# Antibody replacements against a bacterial calmodulin

The target is a bacterial protein annotated as calmodulin.

Target sequence: MARFAFIDHMRKEFIFEITDQAKIDKARNILSGNEPHEVHVMGRIVKRPVSYNPGWSFHLDPATISFFAVAIEVCDASVSYVEDHLDEACGAFLPGCHWCPWSSKLTREVAEG

Starting antibody Fv: VH: QVQLQQSGPELVRPGVSVKISCKGSGYDFDDHELHWVKQSHAKSLEWIGVFSPTIDLFNYNQKFKGRATMTVDKSSSTAYMELARLTSEDSAIYYCARPSTESRERRGLDYWGQGTSVTVSS VL: DIVLTQSPASLAVSLGQRATISCRASESVYGRYLNYINWFQQKPGQPPKLLISAASYRASGVPARFIGSGSGTDFSLNIHPVEEDDTAMYFCQQGKFAPRTFGGGTKLEIK

Predicted complex (target, then binder):
Amino acid sequence: MARFAFIDHMRKEFIFEITDQAKIDKARNILSGNEPHEVHVMGRIVKRPVSYNPGWSFHLDPATISFFAVAIEVCDASVSYVEDHLDEACGAFLPGCHWCPWSSKLTREVAEG
Amino acid sequence: QVQLQQSGPELVRPGVSVKISCKGSGYDFDDHELHWVKQSHAKSLEWIGVFSPTIDLFNYNQKFKGRATMTVDKSSSTAYMELARLTSEDSAIYYCARPSTESRERRGLDYWGQGTSVTVSS
Amino acid sequence: DIVLTQSPASLAVSLGQRATISCRASESVYGRYLNYINWFQQKPGQPPKLLISAASYRASGVPARFIGSGSGTDFSLNIHPVEEDDTAMYFCQQGKFAPRTFGGGTKLEIK
Repeated sequence: MARFAFIDHMRKEFIFEITDQAKIDKARNILSGNEPHEVHVMGRIVKRPVSYNPGWSFHLDPATISFFAVAIEVCDASVSYVEDHLDEACGAFLPGCHWCPWSSKLTREVAEG
Repeated sequence: QVQLQQSGPELVRPGVSVKISCKGSGYDFDDHELHWVKQSHAKSLEWIGVFSPTIDLFNYNQKFKGRATMTVDKSSSTAYMELARLTSEDSAIYYCARPSTESRERRGLDYWGQGTSVTVSS
Repeated sequence: DIVLTQSPASLAVSLGQRATISCRASESVYGRYLNYINWFQQKPGQPPKLLISAASYRASGVPARFIGSGSGTDFSLNIHPVEEDDTAMYFCQQGKFAPRTFGGGTKLEIK
């Protein structure tokens, strides 16, 4: 597994974990500039905090991380908007727990510890 | 050329269902969200819902949830919208629509089908 | 649901003059640095045609005389100079919140 951070257009940092090695490699290629197209982060939210993502009441399921190139309207929300509407999430808001913040931009790989 | 070709007019009695098709051509059907819109008269437009192919998800306007059913057949690049338990208030023109690549992040709807007229007569 | 209020309901404008159509949202449609208001033109027997996305971005092939502006809750479509071909219904639509919603429409006639 490996951990990464992104920021959104509100400049809120969000830390997530990836368990799939192919997706870890893709995240590193995005950070190095070797993958310039599928650069936005998506996955399914879990409505519980996790220690590696401080300050937020939810996290991304590490097994569901993917990257995408083209905006998806139905799952697009800022980190703060998800936090403020978390009780509505995985229903009418963020159906299927899908979250695909279009403004997400990877910033760094996070050291474990 | 991007084209959305819809099925022909429907004349039905109250209480039955209608299923409308929208066939996409000139693009990769799996790359673009597809929306459904109802126009019951010149000044009344209502959004029914959207199919998001990247996450294989249908999202509905709550007004239509339980009566409208969207499905897709990806092998034929065709979307369907079925509306159940029709009343005279469902008499309308129904459109499918999608964004262009350029307008997608701006949430524009550039390409529209020709419309399918549904008339519910008692 | 976000309510969009268009005004006026109908408008008659002399050829070559300015037409201004207003759209007011019940909540801000601003997000991700964009205002999610679309403008559509619709002629009888035709589907809506996208003129403007994100308040101010003209769609491909739309003449420069169509200008969208506004932010937050207050938006306008300006058409100057008005031409004969502009006789149509005009709708605003918000795209920030599901369900997407439309304004009640404005009928523009050239006198």

Every structure and outcome here is a computational prediction about the interface, not a measurement. Antibody residues carry H: (heavy) or L: (light) and are numbered sequentially along each chain; target residues have no prefix.

## CDR-H2 and the third loops

H:F58, in CDR-H2, has no steady contact with the target. What does H:F58P do to the starting design?

Prediction: The mutant ranks better and becomes the incumbent, the best design so far. The proline only grazes V74 and P95, but H:V50 and H:S52 now pack against V74, and H:E33 gains a hydrogen bond to its backbone. H:L57 loses V74, and H:E105 loses a hydrogen bond to W102. Proline restricts the backbone and may settle the loop around V74.

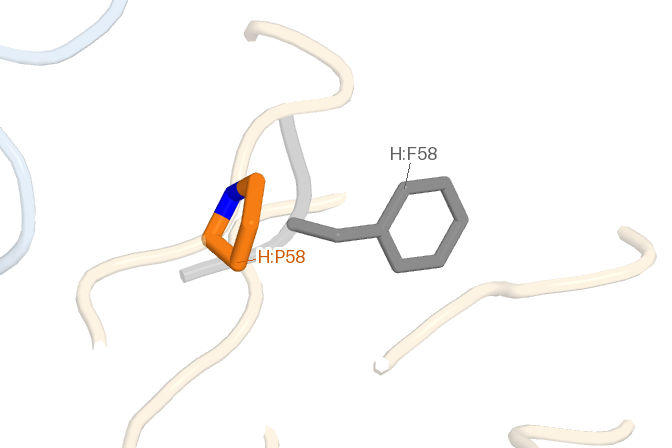
H:F58P, with no target residue near enough to draw; close-ups show old side chains in gray, new ones in orange and target residues in blue. In every panel, a dashed line is a polar contact in that particular model; a bond that most other predictions lack is treated as absent in the text.

In CDR-H3, H:E102 makes no steady contact, while H:R104 lies against V70 and hydrogen-bonds to the A71 backbone. In CDR-L3, L:F97 rests on Y81. How does H:E102S + H:R104D + L:F97L fare?

Prediction: It is expected to be a stronger binder, and all three replacements are kept. None of the new residues holds a steady contact. L:Y33 gains packing on H9, while H:R107 comes away from E73. These contacts do not explain the improvement.

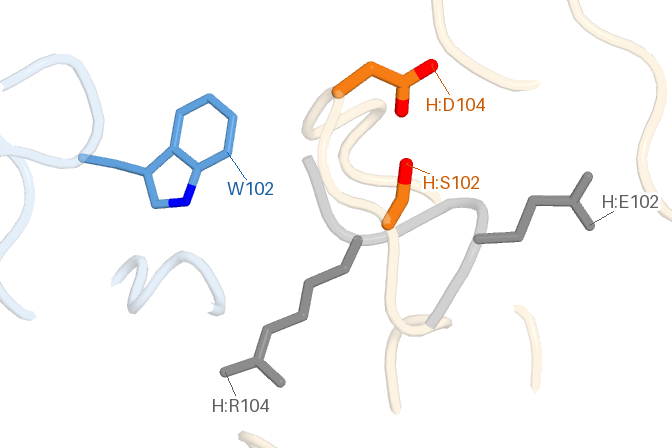
H:R104D and H:E102S near W102, with the old binder overlaid on the new pose.

## Around I72, E73 and V74

H:E33, in CDR-H1, packs against I72 and E73 and hydrogen-bonds to the backbone of E73 and V74, despite the like charge of E73. H:T54, in CDR-H2, also touches I72. What follows from H:E33D + H:T54A?

Prediction: The pair ranks worse, so the incumbent stays. Both new residues still touch I72, and the aspartate keeps the E73 backbone bond, but the V74 bond and E73 packing disappear. Its shorter reach is a plausible cause, though the alanine may contribute.

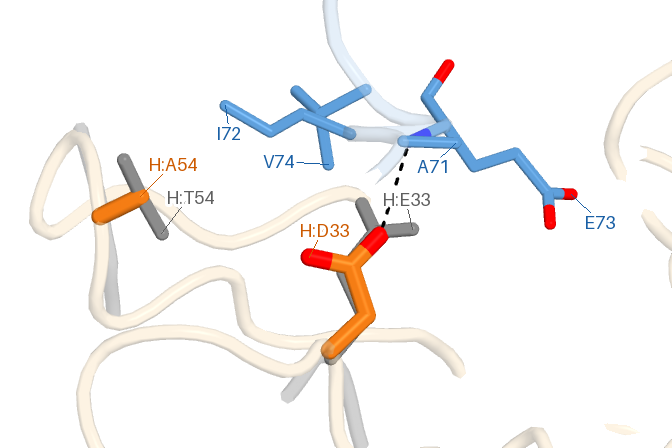
H:E33D and H:T54A beside A71, I72, E73 and V74.

H:S52 sits against V74. What happens when H:S52T adds a methyl group?

Prediction: A weaker binder is expected. Threonine touches both I72 and V74, and some neighbors gain contacts, but H:V50 loses V74 and H:I55 loses V74 and C75. Even a little extra bulk seems to disturb the loop's fit.

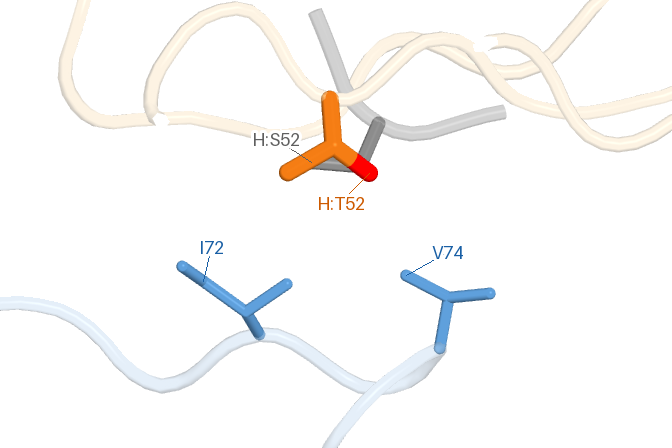
H:S52T next to I72 and V74.

Besides H:S52 on V74, the incumbent has H:L57 on P95 and, in CDR-H3, H:T101 brushing V70. Where does H:S52R + H:L57H + H:T101V rank?

Prediction: It ranks far worse, with no reliable placement on the target. Arginine may crowd the space that serine fills and bury a charge against V74, but the three effects cannot be separated.

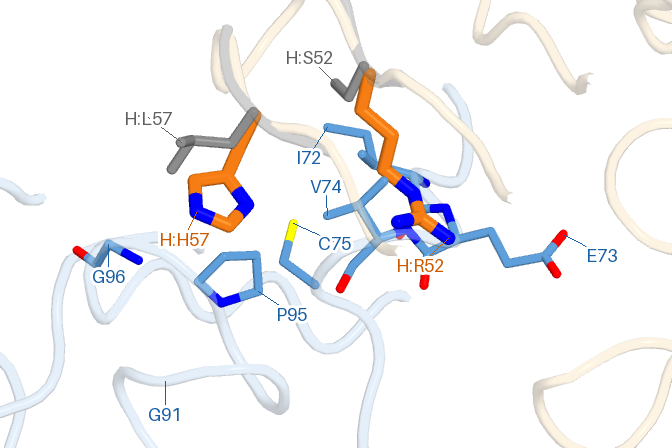
H:S52R and H:L57H, overlaid on the earlier pose, near I72 through C75, G91, P95 and G96.

H:S52 and H:N59 of CDR-H2 both contact V74. How does the target receive the two rings of H:S52H + H:N59Y?

Prediction: This mutant is expected to be a much weaker binder, and its docking is uncertain. Crowding around V74 would fit all three larger residues tried at H:52, although the tyrosine could also be responsible.

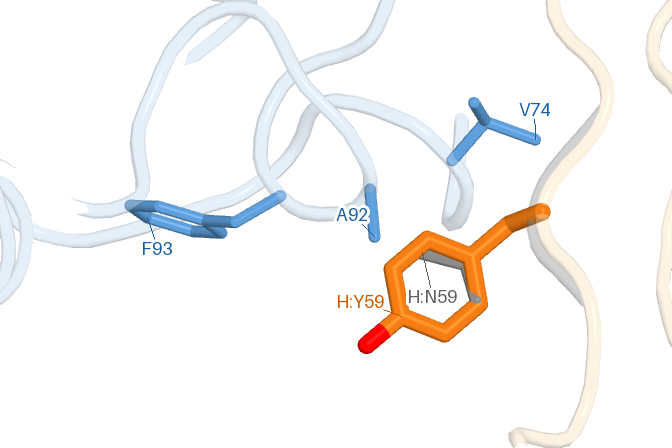
H:N59Y, overlaid on the earlier pose, near V74, A92 and F93.

H:E33 bonds to the backbone of E73 and V74, and H:E105 of CDR-H3 leans on W102. What comes of removing both charges with H:E33N + H:E105F?

Prediction: The result ranks far worse, and no dependable complex emerges. Asparagine is shorter than glutamate and trades an acceptor oxygen for a donor group, so it may fail to reproduce the backbone bonds. The phenylalanine's share is unknown.

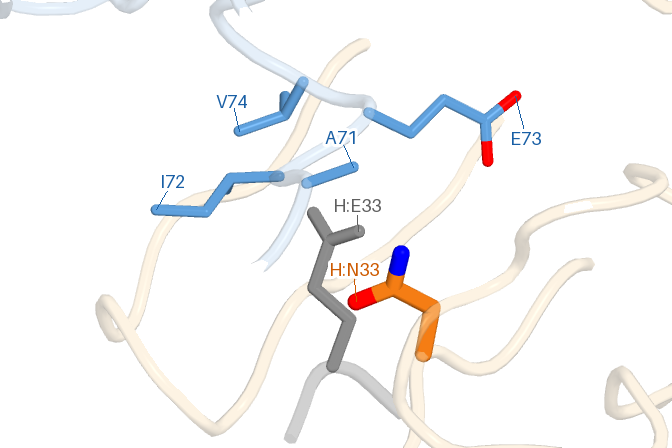
H:E33N alongside A71, I72, E73 and V74.

## CDR-H1, CDR-H3 and the light chain

Neither H:D31 in CDR-H1 nor L:A98 in CDR-L3 touches the target steadily. What is the effect of H:D31N + L:A98K?

Prediction: A much stronger binder is expected, and this becomes the incumbent. L:K98 hydrogen-bonds to the E73 backbone and H:N59 to the A92 backbone, while H:N31 makes no steady contact. H:R107 loses its salt bridge to D76, and L:R32 its contact with S103. Lysine's reach probably helps, and both replacements make the antibody more positive, which may suit the acidic E73 and D76. Neither is tested alone.

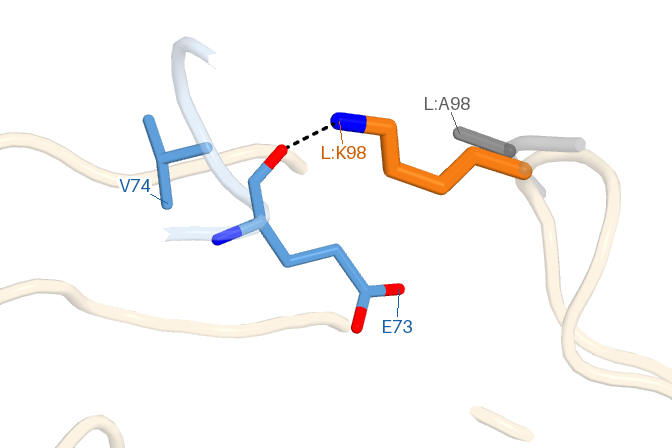
L:A98K with E73 and V74.

H:F51 of CDR-H2 only skims V74. In CDR-H3, H:S103 skims W102 and H:D104 has no steady partner. How does H:F51L + H:S103D + H:D104N compare?

Prediction: It ranks worse. H:N104 packs on A71 and bonds to its backbone, and the H:R107 bridge to D76 returns. However, the other two new residues hold no steady contact, and L:Y33 leaves H9. Added contacts evidently need not improve a design, and the cause here is unclear.

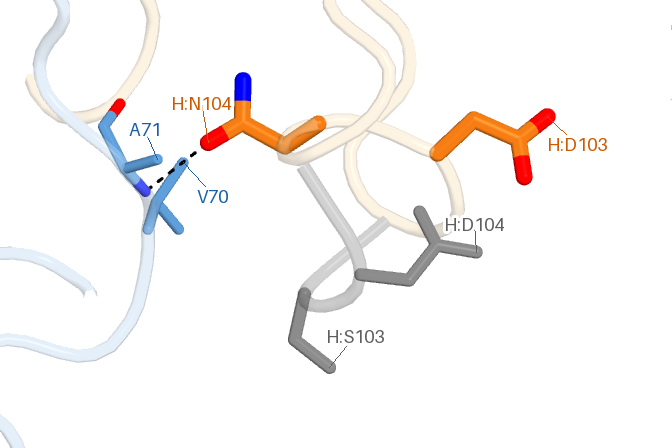
H:D104N and H:S103D near V70 and A71, with the old binder overlaid on the new pose.

H:E33 and L:K98 both bond to the backbone at E73, with H:E33 also reaching V74, and L:Y33 of CDR-L1 packs on H9. What does H:E33D + L:Y33D + L:K98R bring?

Prediction: The mutant is expected to be a far weaker binder. Arginine bonds to the backbone of E73 and V74 and packs on V74, but H:D33 again misses the V74 bond and L:D33 loses H9. Those losses, or the added acid near an acidic surface, may outweigh anything arginine offers.

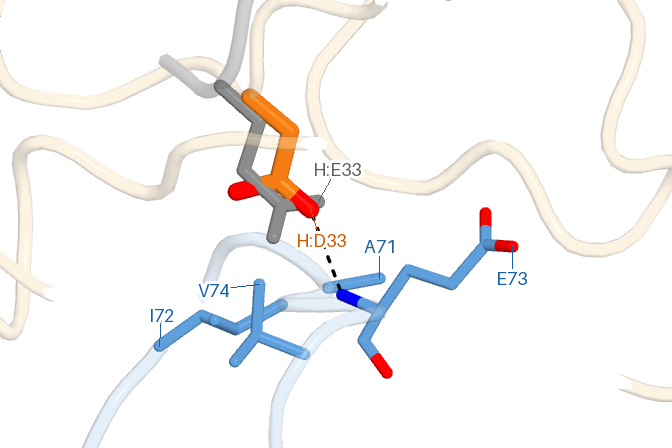
H:E33D against A71, I72, E73 and V74.

## The V74 patch and the W102 edge

H:I55 of CDR-H2 nestles against V74, C75 and H98, whereas H:T101 now lacks a steady contact. How does H:I55R + H:T101F turn out?

Prediction: It ranks far worse and cannot be placed with confidence. A long, charged arginine probably suits this largely nonpolar patch poorly, though the bulky phenylalanine could also disrupt CDR-H3.

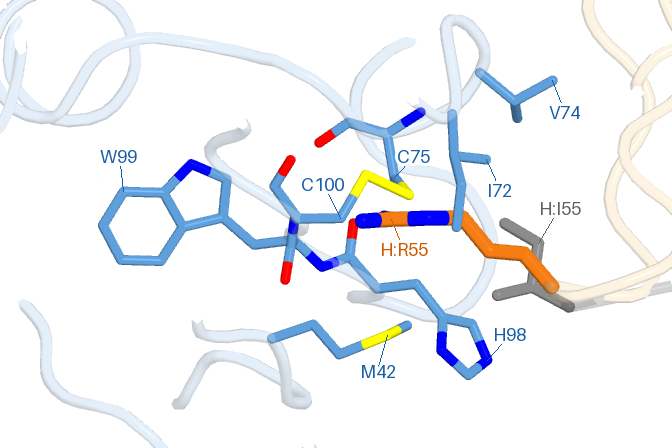
H:I55R, overlaid on the earlier pose, among M42, I72, V74, C75, H98, W99 and C100.

H:E33 packs on I72 and E73 and makes two backbone bonds, yet sits near the negative charge of E73. What does the uncharged H:E33L do?

Prediction: A far weaker binder is expected, with no trustworthy pose. This single replacement isolates the position. Leucine's side chain cannot hydrogen-bond, which suggests that the backbone bonds are worth more than relief from repulsion.

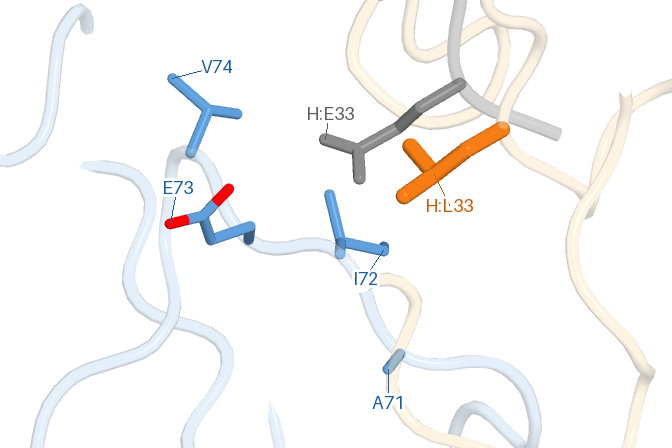
H:E33L by A71, I72, E73 and V74.

L:R32 of CDR-L1 packs on H9 and W102 and forms a salt bridge with D76, while L:K98 bonds to the E73 backbone. What about L:R32K + L:K98L?

Prediction: The mutant ranks worse. L:K32 retains H9 and the salt bridge but loses W102, perhaps for lack of arginine's flat guanidinium group. L:L98 touches E73 without a hydrogen bond. Either loss could matter, and a restored bridge from H:R107 to D76 does not compensate.

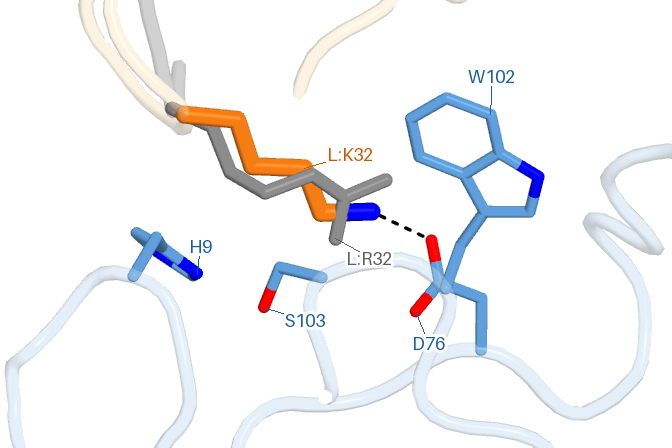
L:R32K with H9, D76, W102 and S103.

H:E33 still packs on I72 and bonds to the backbone of E73 and V74. How does the short, branched side chain of H:E33V do there?

Prediction: It ranks far worse, and its position on the target is unresolved. Valine has neither glutamate's length nor its hydrogen-bond acceptors, and this site appears to need both.

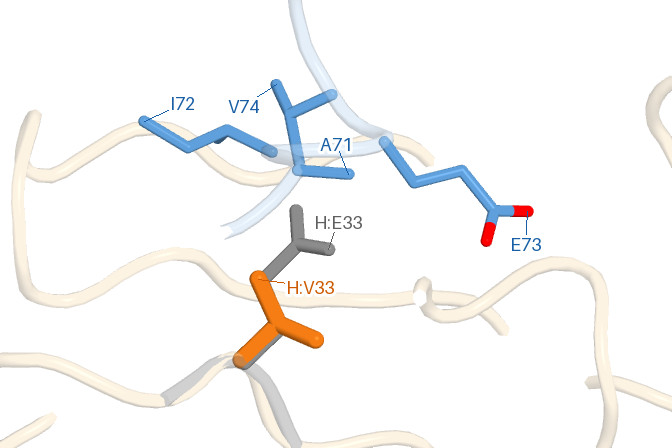
H:E33V, overlaid on the earlier pose, near A71, I72, E73 and V74.

## What the target wants

The best design carries H:D31N + H:F58P + H:E102S + H:R104D + L:F97L + L:A98K. It ranks far better than the start, and its modelled interface is confident.

Final sequence: VH: QVQLQQSGPELVRPGVSVKISCKGSGYDFDNHELHWVKQSHAKSLEWIGVFSPTIDLPNYNQKFKGRATMTVDKSSSTAYMELARLTSEDSAIYYCARPSTSSDERRGLDYWGQGTSVTVSS VL: DIVLTQSPASLAVSLGQRATISCRASESVYGRYLNYINWFQQKPGQPPKLLISAASYRASGVPARFIGSGSGTDFSLNIHPVEEDDTAMYFCQQGKLKPRTFGGGTKLEIK

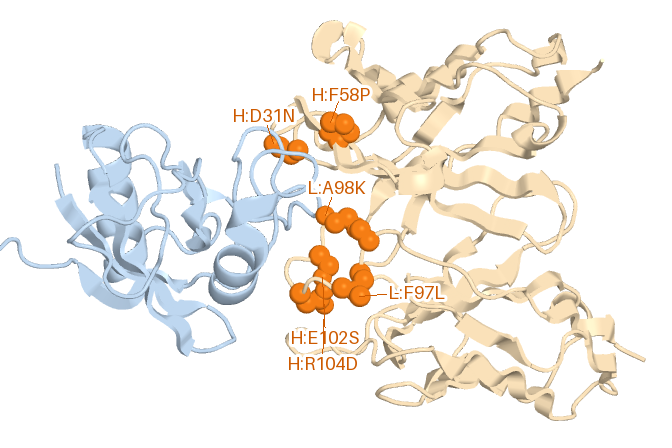
The whole final complex, with the target in pale blue, the binder in pale orange and side chains that differ from the start as orange spheres.

The predictions favor a binder that grips the target loop from I72 to D76 by both its backbone and its side chains. Glutamate at H:33 supplies the backbone bonds to E73 and V74. Around V74 they favor the compact set of H:V50, H:S52, H:I55 and H:N59, with proline at H:58, flanked by H:T54 on I72 and H:L57 on P95.

From the light chain, the favored design offers long, positive side chains: L:K98 to the E73 backbone, L:R100 to the E73 carboxylate, and L:R32 to D76, H9 and W102. L:Y33 adds a ring against H9, and H:E105 packs on W102.

The clearest things to avoid are a shorter or nonpolar residue at H:33 and extra bulk at H:52. Arginine at H:55, aspartate at L:33 and leucine at L:98 also look unfavorable, though each is seen only alongside other replacements.